Editing a minibinder against Arabidopsis EXL6

The target was Protein EXORDIUM-like 6 (EXL6) from Arabidopsis thaliana.

Target sequence: REPPSQIPNGTLDLSLLWYGQFTPTQKERVHDFIESLNFDAKEGLDPKVSAWWKVVESYQERFEVKDIYRQKKSNRTVAPRIKVKVVRSYVDEKMKYGKELTMGNGEKLVETAIGNMSKVVPVVLLSAQVRAHGVGFCDGTCQHNALAKIKGQKEPRRYIMVSNPEVECPGECAWPFHTADKGPRGMTYQPASGEVGADALVIQLATGLADLATNPDLTKSLFKSETTPYNDDVKKNHESSSMYIVDPATKCTRVFGSGAFPGFTGRIRVDPITGGAFNSHGINHLKFLIPSIWDPKTKSCWTPM

Starting binder sequence: DKITVTVRVTDEGRTKTFKFTVDSPEEMREIMERIREIIEEMNPREVEITIHTSDPELAMMFAMIMAEMFRRMGFTEIYIHYKITNGKLTVEVEGERD

Folding the sequences together gives this model.
């Protein structure tokens, strides 16, 4: 049991903290997306959100398959399932720490999301009214995976913080439902839910969950680069050999379908009823646009189509 | 730059191709109307519309208009795919129906 499990016991229990004001559609969309990660019934429509999540789950095979001895006796070729559950949902519409969130106040929100629960992963969702400082939003990331030191606990706790993409850098974090900051600025896709802030939030949450599930302790480098995956800005400013850790979903940022290239999603579908863009199906035949994730088996960004 | 539009309509495994060259934005409206007429006249089960342009905003607008046309005509499978070929932007909009 020397190789660390990146996921405890095949479950991922989430405690959601909604900081600020959110629409009913945003809340429903996030819950429906999370439930769709577990949904693999035969009568469900393909491609499924859960097929994407299976790529995330396959990262567990890596330390089983890569054992030094690779004995023929091992039958492990299938990764364990990771069941995702929301075990608490807490709403702070009054924004206890105001609209300008410091890193320290962000960690206090994480403590609130944890409460007395010893095994949850806190997810702090920030509304459009909130700006979070020191996290790197608008600088290549739209969700934040980190460790927080929690009062009264010896071990730091893993958490996800997700920005609301409609206001804080929408061209980066709400794309493709908003005109991109880079690349073409014309018309964009319609969100399948009817709300940019709901479907963009799902994209960023999906990225955060995938990156957490593939590297829950932030102790492993899955990919290293001397440059960022989206630009050479670091090369211009460095003499040093800085190494950048690129998580599997972050490695496939802005890829949603086959044939994607900078500024363009790749192949997507249009819902004949709503006109919304999607690439996958979840529970109740709901349609989602989810980001890609690096598939180590094919050494490419896995896309639903 | 020249804008080219290719329309492929397919029914029962047989494909017919229509090609248009557009020299100005004013001609684009006429081409979109002609495309609608082709689909109405031939009543195909599958349609693929391809536009080659150096203007990405025009390509995106064209794709959205064609996708909306497919929705109104009862197409149930609608796809949009942007590509770069030989340094030029290509957008494919596909529709299928029973």
């Amino acid at each position: 049991r020397e190789p660390p499990s990146q996921i405890p016991n095949g479950t991922l229990d989430l405690s959601l903290l909604w900081y600020g004001q959110f629409t009913p559609t945003q809340k429903e969309r996030v819950h429906d997306f999370i439930e769709s990660l577990n949904f693999d019934a035969k009568e469900g429509l393909d491609p499924k959100v859960s097929a994407w999540w299976k790529v995330v789950e396959s990262y567990q095979e890596r330390f089983e398959v890569k054992d030094i001895y690779r004995q023929k006796k091992s039958n492990r070729t299938v990764a364990p399932r990771i069941k995702v559950k929301v075990v608490r949902s807490y709403v702070d519409e009054k924004m206890k720490y105001g609209k300008e969130l410091t890193m320290g106040n962000g960690e206090k929100l994480v403590e609130t999301a944890i409460g007395n629960m010893s095994k949850v992963v806190p997810v702090v969702l920030l509304s459009a009214q909130v700006r979070a400082h020191g996290v790197g939003f608008c600088d290549g990331t739209c969700q934040h995976n980190a460790l927080a030191k929690i009062k009264g606990q010896k071990e730091p706790r893993r958490y996800i913080m997700v920005s609301n993409p409609e206001v804080e850098c929408p061209g980066e974090c709400a794309w493709p439902f908003h005109t991109a900051d880079k690349g073409p600025r014309g018309m964009t896709y319609q969100p399948a839910s009817g709300e940019v802030g709901a479907d963009a939030l799902v994209i960023q949450l999906a990225t955060g969950l995938a990156d957490l599930a593939t590297n829950p302790d932030l102790t492993k480098s899955l990919f290293k680069s001397e440059t960022t995956p989206y630009n050479d800005d670091v090369k211009k400013n460095h003499e040093s050999s800085s190494m950048y850790i690129v998580d599997p979903a972050t490695k496939c940022t802005r890829v949603f379908g086959s044939g994607a290239f900078p500024g363009f999603t790749g192949r997507i579908r249009v819902d004949p009823i709503t006109g919304g863009a999607f690439n996958s199906h979840g529970i109740n035949h709901l349609k989602f646009l989810i980001p890609s994730i690096w598939d180590p088996k094919t050494k490419s960004c896995w896309t639903p189509m | 730059d020249k804008i080219t539009v290719t329309v492929r309509v397919t029914d029962e495994g047989r494909t017919k191709t229509f090609k248009f060259t557009v020299d100005s934005p004013e001609e684009m409206r006429e081409i979109m109307e002609r495309i609608r007429e082709i689909i109405e006249e031939m009543n195909p089960r599958e349609v693929e519309i391809t536009i080659h342009t150096s203007d990405p905003e025009l390509a995106m607008m064209f794709a959205m208009i064609m996708a909306e046309m497919f929705r109104r005509m009862g197409f149930t499978e609608i796809y949009i795919h942007y590509k770069i070929t030989n340094g030029k932007l290509t957008v494919e909009v596909e529709g299928e129906r029973d």

All structures and binding outcomes described here were computed, not measured.

The first design made the edits M61K and A67V in the binder's second helix, where M61 lay against target M187 and A67 only grazed target V270. Predicted binding was essentially unaffected, and the starting binder remained the parent, the design on which further edits were made. V67 packed against V270, but K61 found no lasting contact, and binder E77 lost its salt bridge to target R269. A gain and a loss may have cancelled.

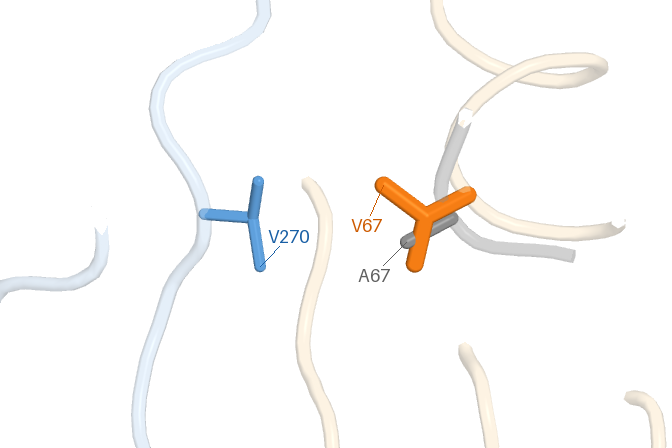
A67V beside target V270, with the old side chain in gray, the new one in orange and the target in blue. Here and below, any dashes link polar atoms that lie close in one sampled model; only those that persist from model to model count as bonds in the text.

The second design combined E77D in binder strand 4 with L89F in strand 5. E77 had paired with target R269, and L89 had touched target F264. The computed result was probably no real difference in affinity, so the parent stayed. The shorter D77 kept the charge and the salt bridge. F89 reached target F261 as well as F264, but binder Y82 lost F261, so one ring may simply have substituted for another.

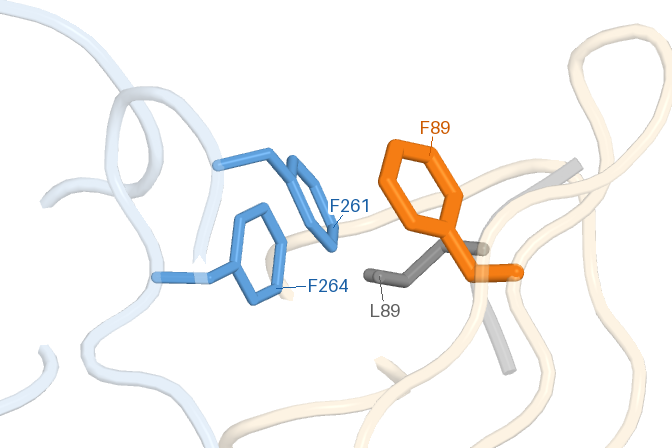
L89F with target F261 and F264.

The third design paired A67V, at the alanine just within reach of target V270, with Y82I in strand 4, where the tyrosine had rested on target F261 and F264. In this variant the modelled interaction was strengthened, and it became the parent. V67 packed on V270, I82 kept F264, and binder M60 gained target Y189. A compact, nonpolar side chain at 82 may have fitted this hydrophobic patch better than tyrosine, though neither edit was tested alone.

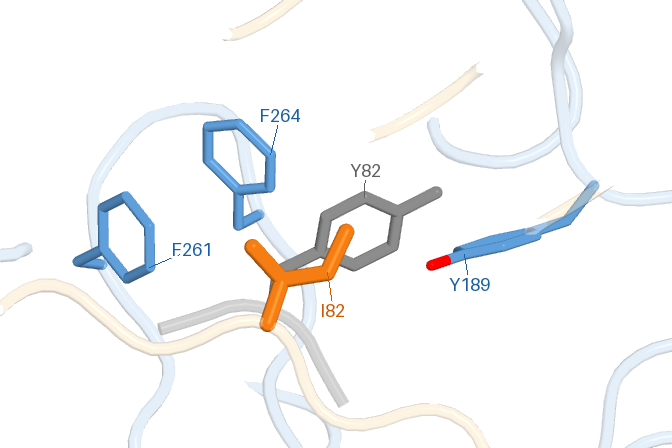
Y82I with target Y189, F261 and F264.

The fourth design carried I65E, E77W and Y79E. Binder I65 had no regular partner, E77 formed the salt bridge to target R269, and Y79 lay across target R267, R269 and M305. Predicted binding hardly changed, and the edits were dropped. E65 stayed out of contact, W77 leaned on R269, and E79 formed a salt bridge with R267 while binder E94 lost its own. The arginine seemed to have changed partners for no net benefit.

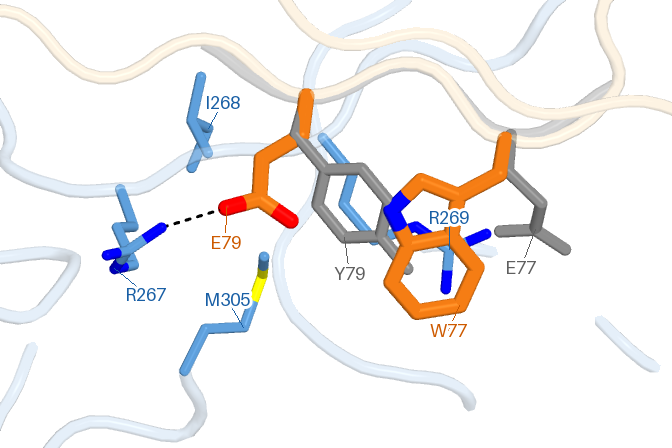
Y79E and E77W with target R267, I268, R269 and M305.

The fifth design made M60F and M64L, replacing helix methionines that both touched target M187 and Y189. The prediction suggested about the same affinity, and the parent was retained. F60 added target T188, whereas L64 touched only Y189. The ring's wider coverage may have been offset by the leucine's shorter reach.

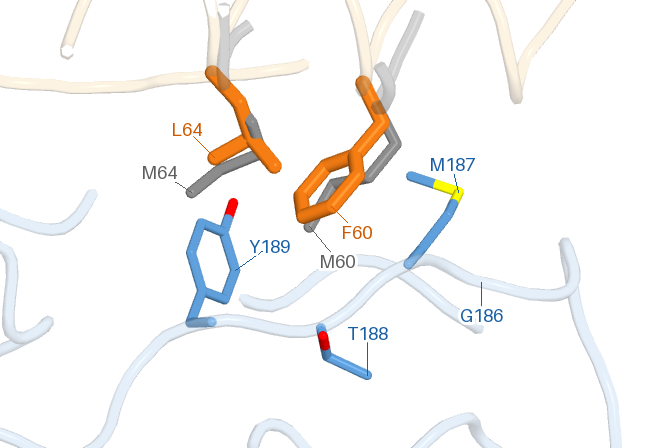
M60F and M64L along target G186 to Y189.

The sixth design made I78M and L89S. Binder I78 had shared a backbone hydrogen bond with target V270 and packed against V270 and P272, while L89 in this parent touched target F261. The modelled interaction was greatly weakened, and both edits were discarded. The binder could no longer be placed reliably, so its contacts could not be read. Losing a beta-branched residue that favors strands may have loosened the backbone pairing, and serine removed hydrophobic bulk; either could have been responsible.

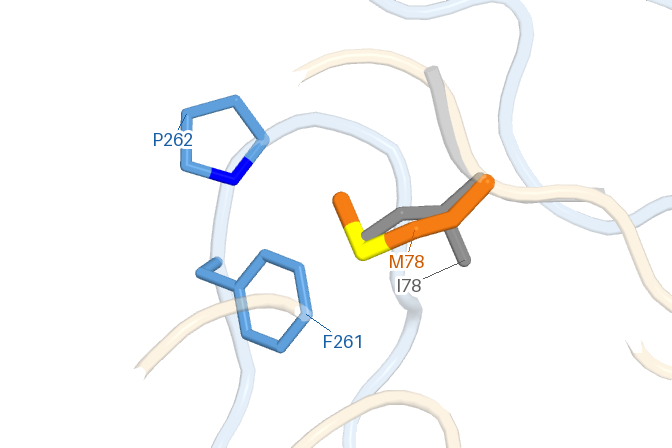
I78M near target F261 and P262, with the old binder superimposed on the new pose.

The seventh design joined M64L to I65E. Binder M64 had lain on target M187 and Y189, and I65 had no settled contact. Predicted binding improved, making this the parent, with A67V and Y82I still in place. L64 held both M187 and Y189, binder M61 gained M187, and E65 remained clear of the target. The helix may have seated better, but each edit had already appeared in a neutral combination, so any benefit seemed to depend on the accompanying residues.

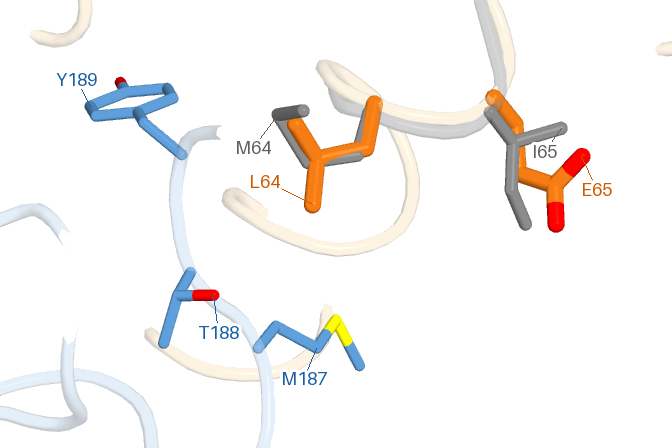
M64L and I65E with target M187, T188 and Y189.

The eighth design made M60F and M61K. Binder M60 now spanned target P184, M187, T188 and Y189, and M61 touched M187. The computed result was a probable loss in affinity, so the parent stood. F60 exchanged P184 for target G186, K61 made no stable contact, and binder L64 came away from both M187 and Y189. The rigid ring may have displaced its neighbor, and a charged lysine was probably a poor partner for the target's methionine.

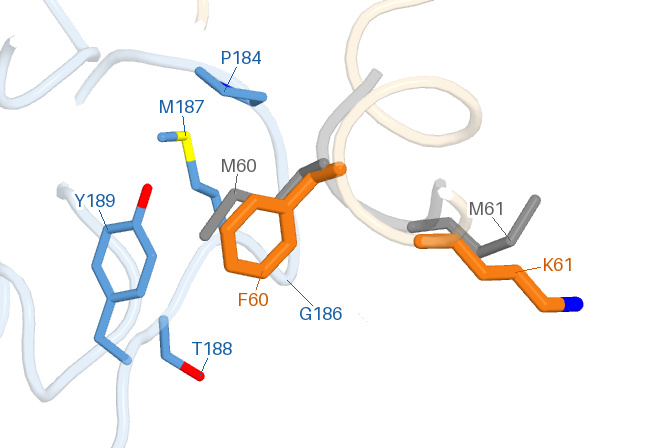
M60F and M61K with target P184 and G186 to Y189.

The ninth design combined M60F, at the methionine lining that same target loop, with I82Y, at the isoleucine touching target F264. Here the predicted interaction was severely weakened, and neither edit was kept. F60 covered target M187 to Y189, while Y82 touched M187 and F264 and hydrogen-bonded to Y189. Binder M61 and L64 both lost M187. Since F60 had been tolerated alongside I82 in the fifth design, the likely trouble was two large rings crowding one loop.

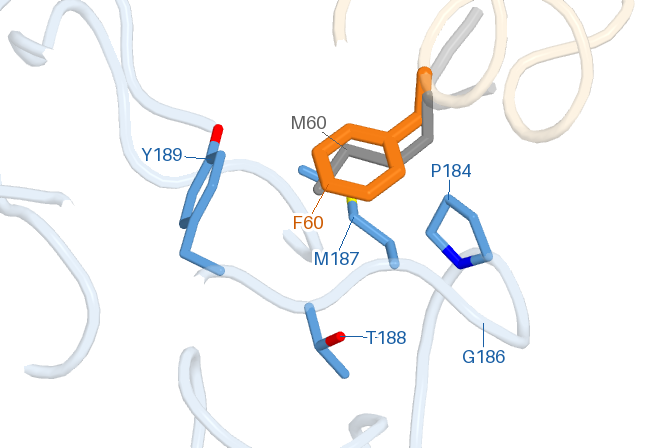
M60F with target P184 and G186 to Y189.

The tenth design carried E77W, Y79E and I82Y. In the parent, E77 paired with target R269, Y79 covered target R267, R269 and M305, and I82 met target F264. Predicted binding suffered, and the parent was unchanged. W77 rested on R269, and E79 again took the R267 salt bridge from binder E94. Y82 hydrogen-bonded to target Y189 and touched F261, F264 and G266, but binder I80 lost target V270. The first two edits had been tolerated earlier, which pointed to the tyrosine as the likelier cause despite its added contacts.

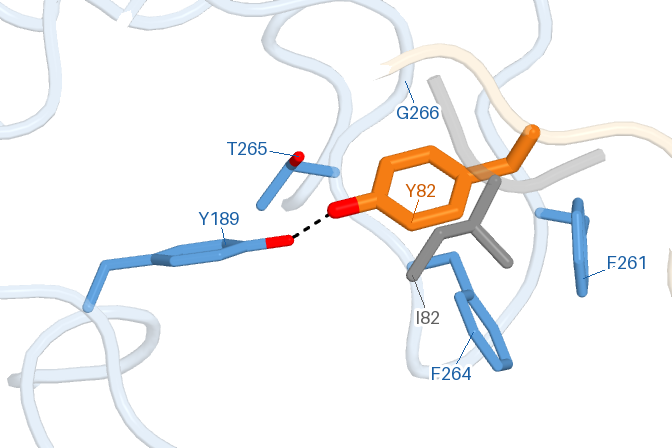
I82Y with target Y189, F261 and F264 to G266.

The eleventh design restored two starting residues through E65I and V67A. Binder E65 had no consistent contact, and V67 sat against target V270. The prediction was a slight gain in affinity, enough to make this the parent. I65 now reached target M187, A67 still touched V270, and binder L64 added target T188. A nonpolar residue at 65 may have suited the nearby methionine, and valine's extra bulk at 67 appeared unnecessary.

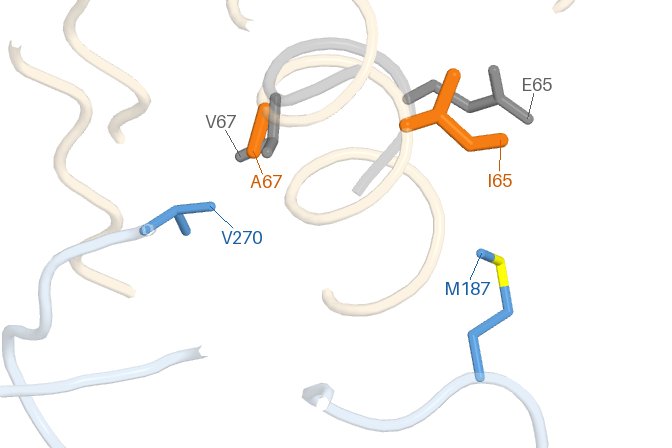
V67A and E65I with target M187 and V270.

The twelfth design made L64M, E77W and Y79E. Binder L64 had covered target M187 to Y189, E77 had paired with target R269, and Y79 had lain over target R267, R269 and M305. The modelled interaction was preserved, and the edits were not adopted. M64 kept M187 and Y189 but not T188, W77 packed against R269, and E79 once more replaced binder E94 as the partner of R267. These looked like roughly even trades.

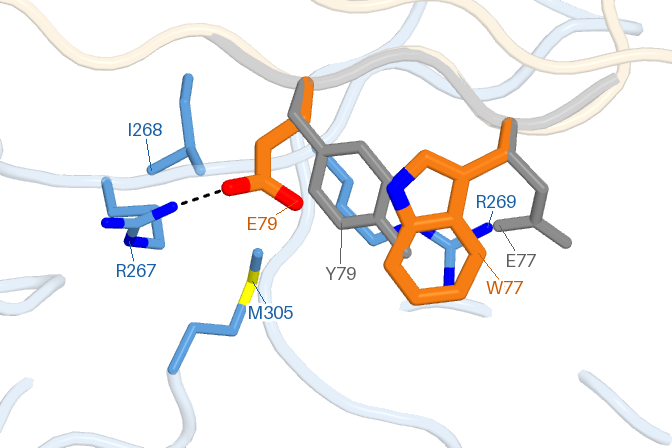
Y79E and E77W beside target R267 to R269 and M305.

The thirteenth design made R71V and I80Q. Binder R71 had hydrogen-bonded to the backbone of target D271, P272 and I273 and touched P272 and G275. I80 had paired with the backbone of target I268 and rested on V270. Predicted binding suffered badly, so the parent was kept. No trustworthy binding pose emerged. Valine could not supply arginine's side-chain hydrogen bonds, and glutamine put a polar group at a nonpolar contact, so either edit might have undone the interface.

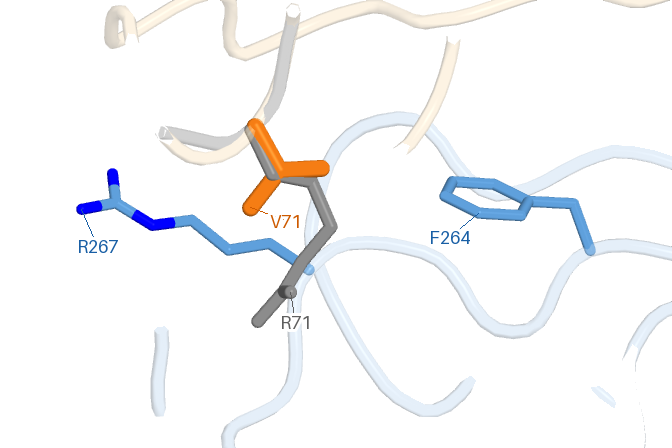
R71V near target F264 and R267, with the old binder overlaid on the new pose.

The fourteenth design made the single edit E57Y, where the binder's glutamate lay against target P184 and R185. There was probably no real difference in computed affinity, and the edit was left out. Y57 touched the same residues, suggesting that this spot did not require a negative charge.

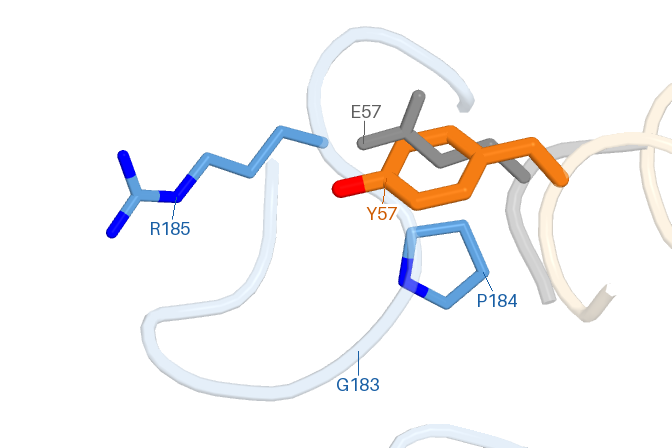
E57Y with target G183, P184 and R185.

The best design overall was the eleventh. It differed from the starting binder only by M64L and Y82I, yet was predicted to bind far better, with a confidently modelled interface.

Final binder sequence: DKITVTVRVTDEGRTKTFKFTVDSPEEMREIMERIREIIEEMNPREVEITIHTSDPELAMMFALIMAEMFRRMGFTEIYIHIKITNGKLTVEVEGERD

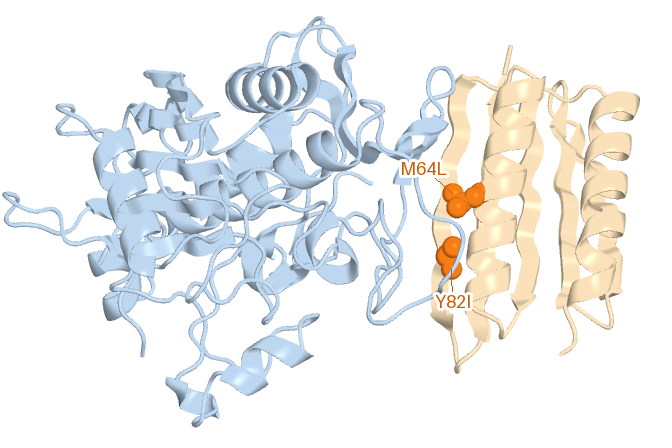
The final complex, with the target in pale blue, the binder in pale orange and the M64L and Y82I side chains as orange spheres.

The predictions favored a binder that paired a strand with target I268 and V270 through the nonpolar, beta-branched I80 and I78, with R71 donating hydrogen bonds to the target backbone from D271 to I273. Over target M187 and Y189 they favored nonaromatic hydrophobic side chains on the helix, namely M60, M61, L64 and I65, while alanine sufficed at 67. Target F261 and F264 were best served by the binder's aliphatic I82, I84 and L89. Binder E77 and E94 complemented target R269 and R267, although positions 77 and 79 accepted other chemistry, as did 57.

The predictions argued against tyrosine at binder position 82, especially with phenylalanine at 60, and against combining that phenylalanine with lysine at 61. They also strongly disfavored I78M with L89S and R71V with I80Q, pairs that each replaced an isoleucine of the pairing strand and removed another anchoring side chain.